The target is a STAS/SEC14 domain-containing protein.

Target sequence: MNLNPPHNLPSNFKLEKVLETNIGIIYFYGNIVVVEAKEGTTVSHKSGFSTLLQGLAYLGTKPWVYIAHRVQSYSVKPTDYKYLNKVTTLKAMVVVAYSDIARSNAELESKFCKKPFAVFDDLTLAAIWGKQFIK

Starting nanobody, numbered sequentially along the chain: QVKLEESGGGLVQAGRSLRLSCAASEHTSRIGPGGWFRQAPGKERESVAVIDESGKFISYADSVKGRFTISRDNAKKTLYLQMNSLKPEDTAVYYCAAVIRGGIYSDSWGQGTQVTVSS

Predicted starting complex, target first:
């Protein structure tokens, strides 16, 4: 399948699968998973569980990194990180956010996540950093 | 906060070389993955070269492959960009960035250094 990636990532990161879901679009650059939630969505266990199951079915036992690419304004239920914390194949969490407010919100979220957690304003740095956890 | 400082920019004739340096402050214990980015007037910032903490993963923009070399000196907490065979199209403000660990991981960016390549 030959997909046209919407992100300007280094060519080493090949887009292998796209899932269009109720909460947004999920891009699989191998085991680097970029999630772009829809404007105005609340991302929670309730709204995201079926998407998580689809992603895990595709990834199988492979270690992976979750990059929340926050190009749209949406809400996250931070206490639901307890469900992501249980996913043993998930090796790191990254939030890419472009405003001071969005970065501050991500720092608050980090207190609920037990995985290595990063907040960047660049998707390429996020992918490079994340790759170190799954090589 | 960790500060990154770029140096080595300037005005240079096409075909010539420049070497950019990016040093983290003395208070930084170490720097993680990093890279060089550039922004020309009226354009979005683009990745030029990136390098992981070990130095084993390196990637370049197609427009600079074979001409630019990224490297790092972890003891000096410094990133370098050797820019050979410079072209007028390379004219931009060049920024370095690197991942820093505090309570969480975050990126730190330099202020930028101007590179101008005259024909």
């Amino acid at each position: 399948m030959n997909l046209n990636p919407p992100h300007n990532l280094p060519s080493n990161f090949k887009l292998e699968k796209v899932l269009e879901t109720n909460i947004g679009i999920i891009y699989f650059y191998g085991n680097i998973v970029v999630v772009e939630a829809k404007e105005g969505t609340t991302v929670s266990h309730k709204s995201g569980f079926s998407t998580l199951l689809q992603g895990l079915a595709y990834l199988g036992t492979k270690p992976w990194v979750y990059i929340a690419h926050r190009v749209q304004s949406y809400s996250v239920k931070p206490t639901d990180y307890k469900y992501l914390n249980k996913v043993t194949t998930l090796k790191a969490m990254v939030v890419v956010a472009y405003s001071d407010i969005a970065r501050s919100n991500a720092e608050l979220e980090s207190k609920f996540c037990k995985k290595p957690f990063a907040v960047f304003d660049d998707l390429t740095l996020a992918a490079i950093w994340g790759k170190q956890f799954i090589k | 906060q960790v500060k990154l400082e770029e140096s080595g920019g300037g005005l240079v004739q096409a075909g010539r070389s420049l070497r950019l340096s990016c040093a983290a402050s003395e208070h930084t214990s170490r720097i993680g993955p990093g890279g060089w980015f550039r922004q020309a007037p009226g354009k979005e910032r683009e990745s030029v070269a990136v390098i992981d903490e070990s130095g084993k993963f390196i990637s370049y923009a197609d427009s600079v492959k074979g001409r630019f070399t990224i490297s790092r000196d972890n003891a000096k907490k410094t990133l370098y960009l050797q820019m050979n065979s410079l072209k007028p199209e390379d004219t931009a403000v060049y920024y370095c960035a690197a991942v820093i660990r505090g309570g969480i991981y975050s990126d730190s960016w330099g202020q930028g250094t101007q590179v101008t390549v005259s024909s």

All structures and binding outcomes reported here are computed predictions, not measurements.

The first mutant combines S59N in CDR2 with Y105I in CDR3. S59 touches target P10 and hydrogen-bonds to N12, while Y105 lies against target A118 and W129 and pairs backbone to backbone with F117 and V119. Under these edits, predicted binding is much worse. No reliable pose emerges. Losing the aromatic ring may unseat CDR3, although S59N could also contribute.

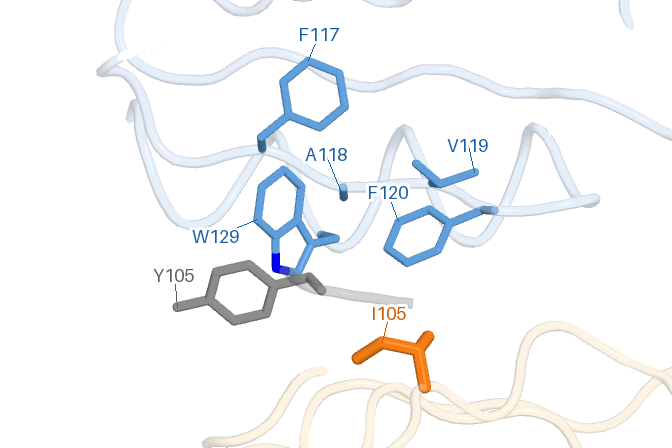
Y105I overlaid on the parent's pose near target F117–F120 and W129, with the old side chain gray, the new one orange and target residues blue. Only one of the repeated predictions is pictured each time, with dashes for its possible hydrogen bonds; only those that persist from model to model count as bonds in the text.

Next, Y105W and S106R are examined; S106 only grazes target V119 and F120. Predicted binding is enhanced, and this mutant becomes the parent. W105 contacts target P116, A118, F120 and W129, and R106 forms a salt bridge with target E107 despite the nearby positive charge of target R103. Broader nonpolar packing and charge pairing may both help.

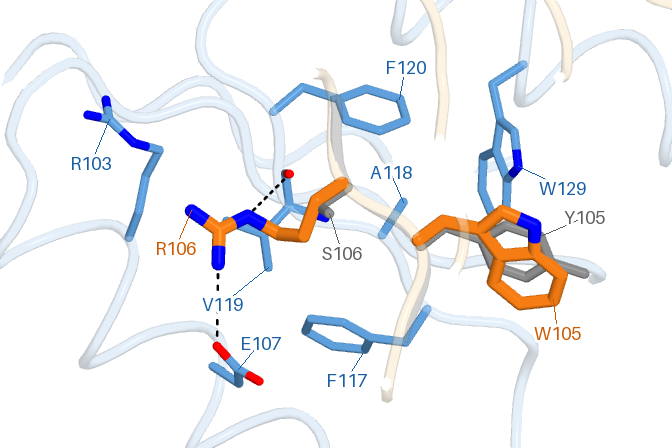
Y105W and S106R near target R103, E107, F117–F120 and W129.

I100Y and D107V both lie in CDR3. I100 has no stable contact, whereas D107 rests on target F120 and L125 and hydrogen-bonds to the backbone of D121, close to that residue's negative charge. The mutant is predicted to bind more tightly than the parent, and replaces it. Y100 stays off the target. V107 keeps the nonpolar contacts, and removing the charge repulsion probably outweighs the lost hydrogen bond.

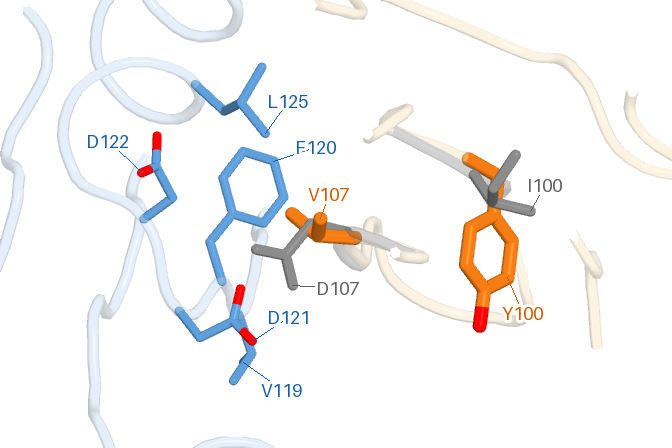
D107V and I100Y, with target V119–D122 and L125.

V50M alters a CDR2 residue that touches target T124 and I128, and V107F alters the valine against target F120 and L125. When both enter the parent, predicted binding is greatly weakened. The complex cannot be placed with confidence. Either larger side chain may overfill a space suited to valine.

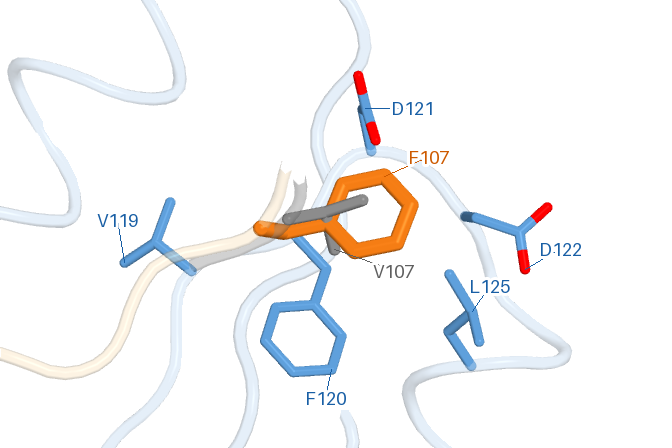
V107F overlaid on the parent's pose near target V119–D122 and L125.

P33V changes a CDR1 residue lying on target I128 and W129, and V99T changes a CDR3 residue lying on target F120 and W129. In this mutant, the binder's predicted hold is essentially unchanged, and the parent stays. V33 keeps the proline's contacts, while T99 retains F120 but loses W129. Similar side-chain sizes probably explain the tolerance.

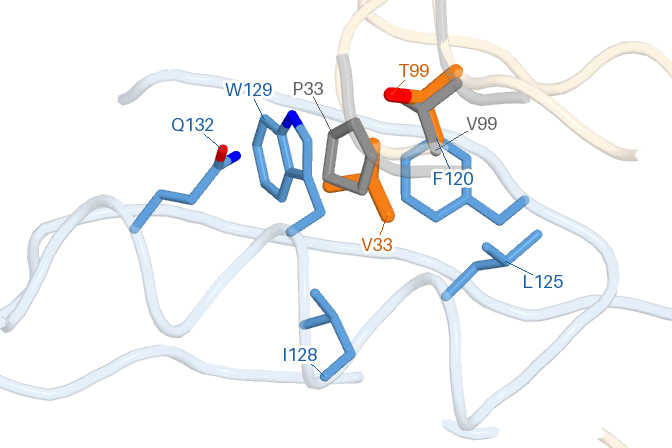
P33V and V99T near target F120, L125, I128, W129 and Q132.

G34D replaces a CDR1 glycine that skims target L125, and R106Y replaces the salt-bridge partner of target E107. Mutant and parent are predicted to bind about equally, so neither edit is kept. D34 remains marginal, and Y106 lies against E107. The salt bridge thus appears dispensable in this combination.

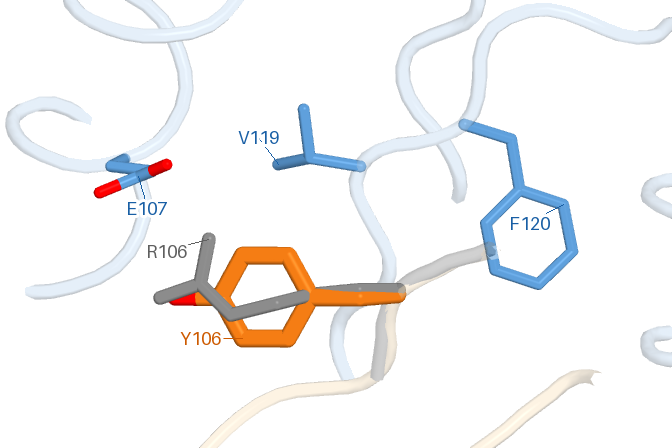
R106Y near target E107, V119 and F120.

D52R in CDR2 and A97V in CDR3 alter residues that scarcely reach target I128 and L125, respectively. Under these edits, modelled binding is far worse. R52 meets target Q132 and V97 meets L125, but binder P33, V50 and F57 lose contact with target I128, T124 and N12, respectively. The added bulk may shift the binder out of its fit.

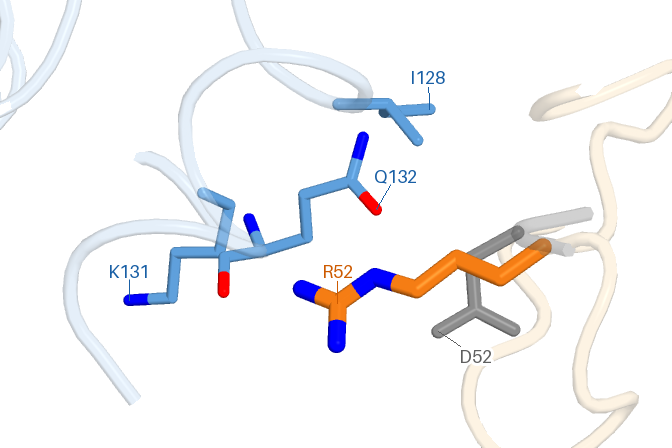
D52R near target I128, K131 and Q132.

V99P and R106S are examined together, changing the valine on target F120 and W129 and the arginine paired with target E107. Predicted binding is sharply diminished. P99 keeps the valine's contacts, but S106 no longer reaches E107, and binder W105 loses its backbone bond to target F117. Proline may distort CDR3, adding to the cost of the lost salt bridge.

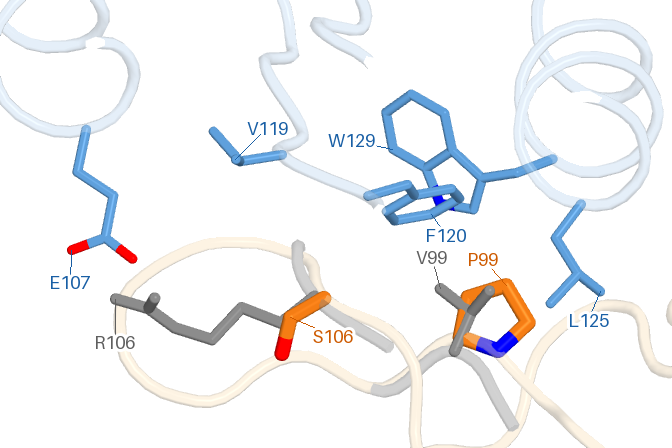
V99P and R106S near target E107, V119, F120, L125 and W129.

R30S, G34Y and A97V alter peripheral residues: R30 brushes target Q132, and G34 and A97 brush target L125. The mutant is expected to bind less tightly than the parent. S30 and Y34 make no lasting contact. V97 again reaches L125 while binder V50 and F57 lose target T124 and N12, a recurrence suggesting that valine here displaces CDR2.

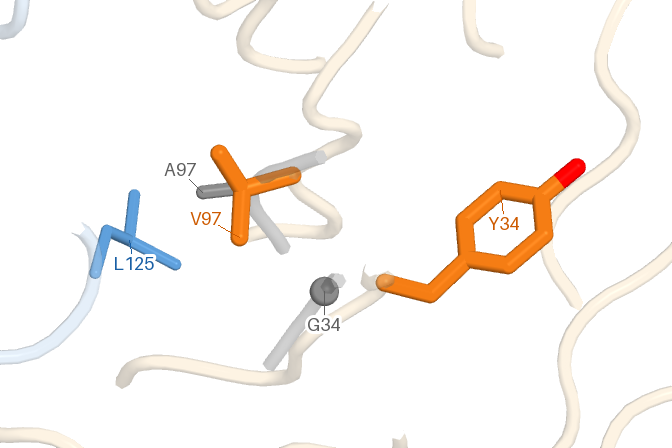
A97V and G34Y near target L125.

G32Y, K56S and G102R change one residue in each CDR, none in steady contact with the target. When they are introduced, predicted binding improves, and the mutant becomes the parent. Y32 lightly touches target W129 and Q132, S56 just reaches target K135, and R102 stays clear. Removing a positive charge near K135 might help, but these faint contacts do not explain the gain.

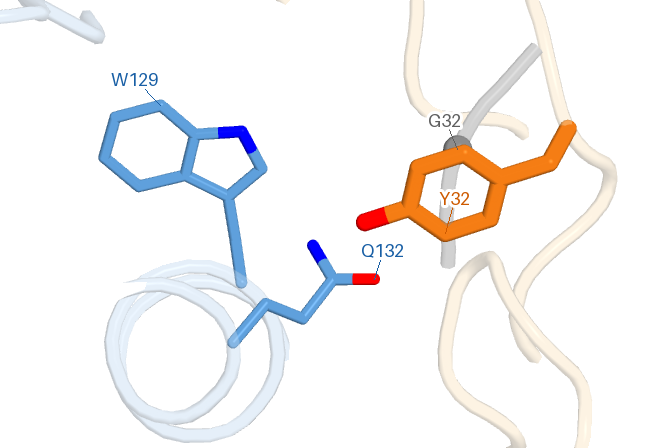
G32Y near target W129 and Q132.

V99T returns with W105R. V99 now touches only target F120, and W105 contacts target A118 and W129 and bonds to the F117 and V119 backbone. In this mutant, the computed hold is much weaker. T99 keeps F120, while R105 reaches F120 and W129 but loses A118 and the F117 bond. Since V99T was tolerated earlier, the likelier cause is a flexible, charged side chain on this nonpolar patch.

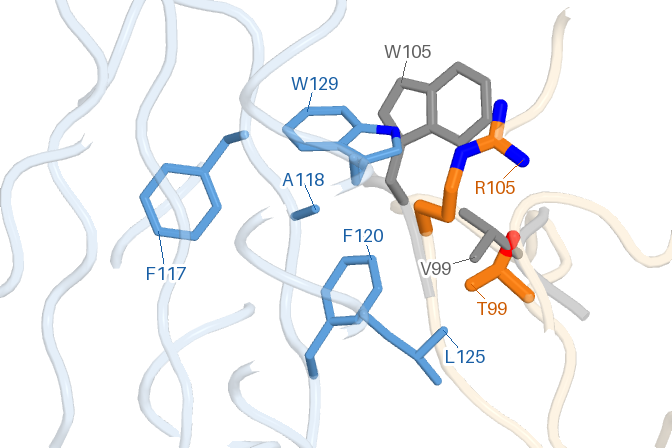
W105R and V99T near target F117, A118, F120, L125 and W129.

W105Y, R106S and V107R change consecutive residues that engage the target's F117–F120 strand, E107, L125 and W129. Against the parent, the mutant is predicted to bind far more weakly. No dependable pose is found. Two edits undo an earlier gain and the third puts charge against target F120 and L125, so all three may contribute.

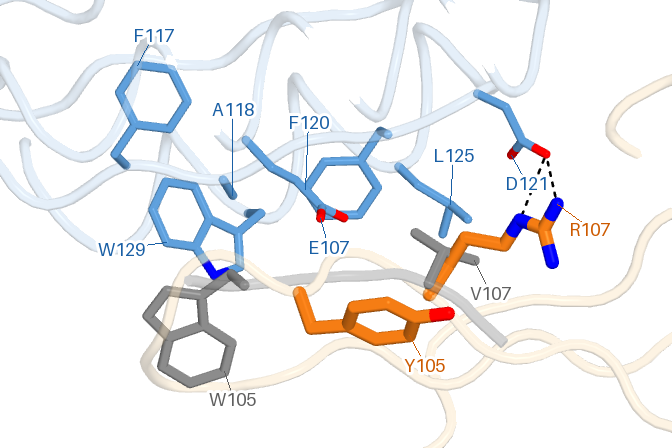
W105Y and V107R near target E107, F117, A118, F120, D121, L125 and W129.

D52L replaces an aspartate that grazes target I128 and Q132, and R106F removes the arginine paired with target E107. Under these edits, predicted binding is much worse. L52 contacts I128 and F106 contacts target E107 and V119, but binder F57 loses target N12 and F13. Because tyrosine was tolerated at 106 and D52R also accompanied a loss at F57, position 52 is the stronger suspect.

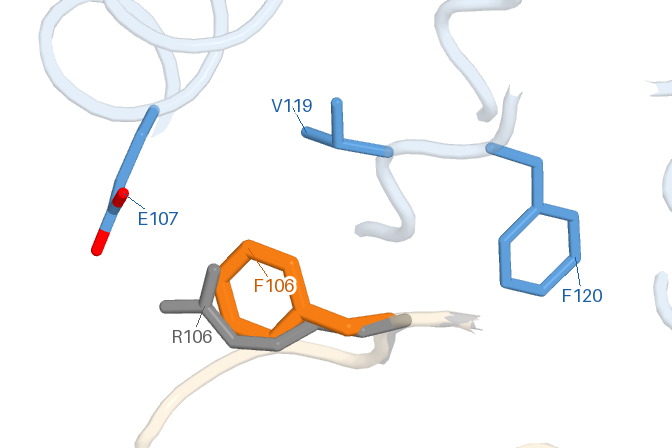
R106F near target E107, V119 and F120.

Here W105Y and R106N are examined, altering the tryptophan on target A118 and W129 and the arginine bridging to target E107. Expected binding is greatly diminished. Y105 preserves the backbone pairing and ring contacts, and N106 hydrogen-bonds to the target V119 backbone but misses E107. Backbone bonds apparently cannot compensate for a smaller ring, a shorter side chain at 106, or both.

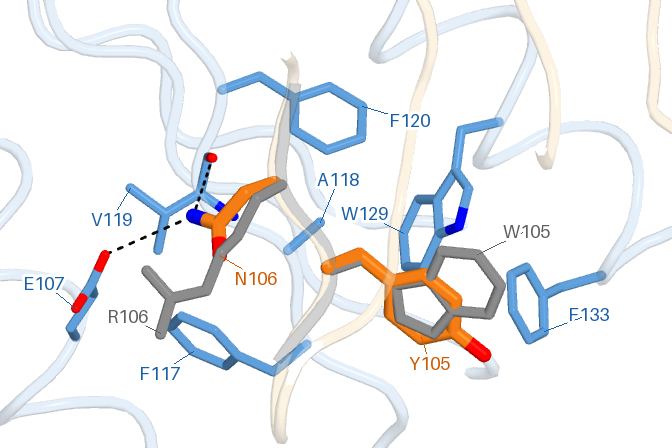
W105Y and R106N near target E107, F117–F120, W129 and F133.

G34L in CDR1 and S54I in CDR2 enlarge residues that hardly touch target L125 and Q132, respectively. The mutant is predicted to bind less tightly than the parent. L34 reaches target W129, I54 skims target K135, and further contacts appear elsewhere. These do not account for the decline, though a large side chain at 34 may strain CDR1.

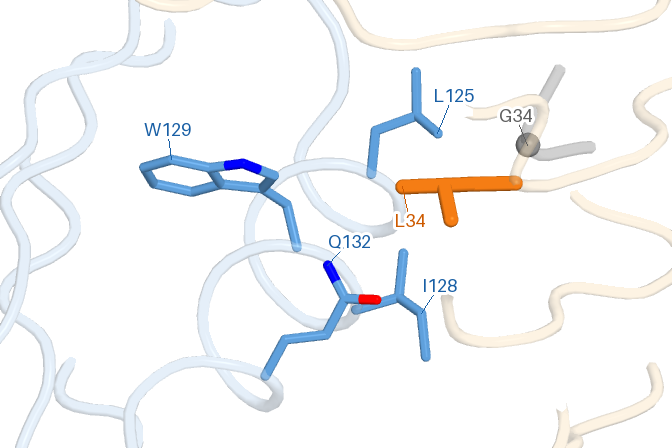
G34L near target L125, I128, W129 and Q132.

Y32K changes the tyrosine at the edge of target W129 and Q132, and F57H changes the CDR2 ring lying against target N12, F13, I128 and K131. When both enter the parent, predicted binding is greatly weakened. K32 makes no stable contact, and H57 only brushes target K135. Loss of the phenylalanine's broad packing is the probable cause, though it is not tested alone.

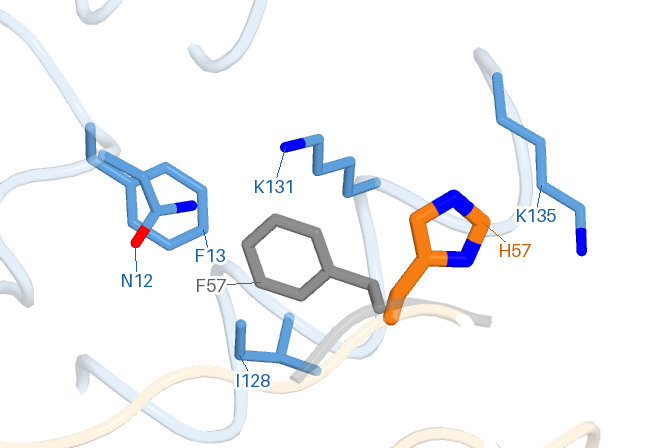
F57H near target N12, F13, I128, K131 and K135.

The best design carries G32Y, K56S, I100Y, G102R, Y105W, S106R and D107V, and is predicted to bind far better than the starting nanobody, with a confidently modelled interface.

Final sequence: QVKLEESGGGLVQAGRSLRLSCAASEHTSRIYPGGWFRQAPGKERESVAVIDESGSFISYADSVKGRFTISRDNAKKTLYLQMNSLKPEDTAVYYCAAVYRRGIWRVSWGQGTQVTVSS

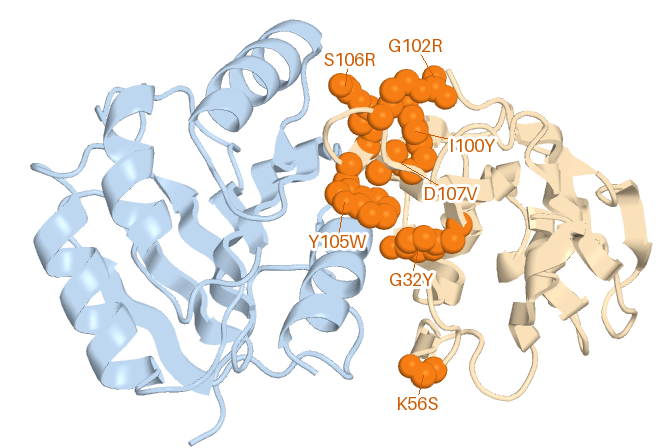
The final complex, with the target pale blue, the binder pale orange and the changed side chains as orange spheres.

For this target, the predictions favor a CDR3 that pairs its backbone with target F117 and V119 and covers the adjoining nonpolar surface. They favor tryptophan at binder 105 against target A118 and W129, a long side chain at 106 reaching target E107 (arginine, or possibly tyrosine), and a small uncharged residue such as valine at 107 against target F120 and L125. Binder V99 and I104 flank this contact. In CDR2, F57 spans target N12, F13, I128 and K131, and V50 covers T124 and I128. Framework F37 and W109 lie on target D122 and L125, while R45 forms a salt bridge with D122.

The predictions disfavor smaller or charged residues at binder 105, short ones at 106, charge or bulk at 107, proline at 99 and histidine at 57. Large side chains at 34 and 52, methionine at 50 and valine at 97 also accompany predicted losses, even where they add contacts. Because every mutant combines edits, these preferences for individual positions remain inferences.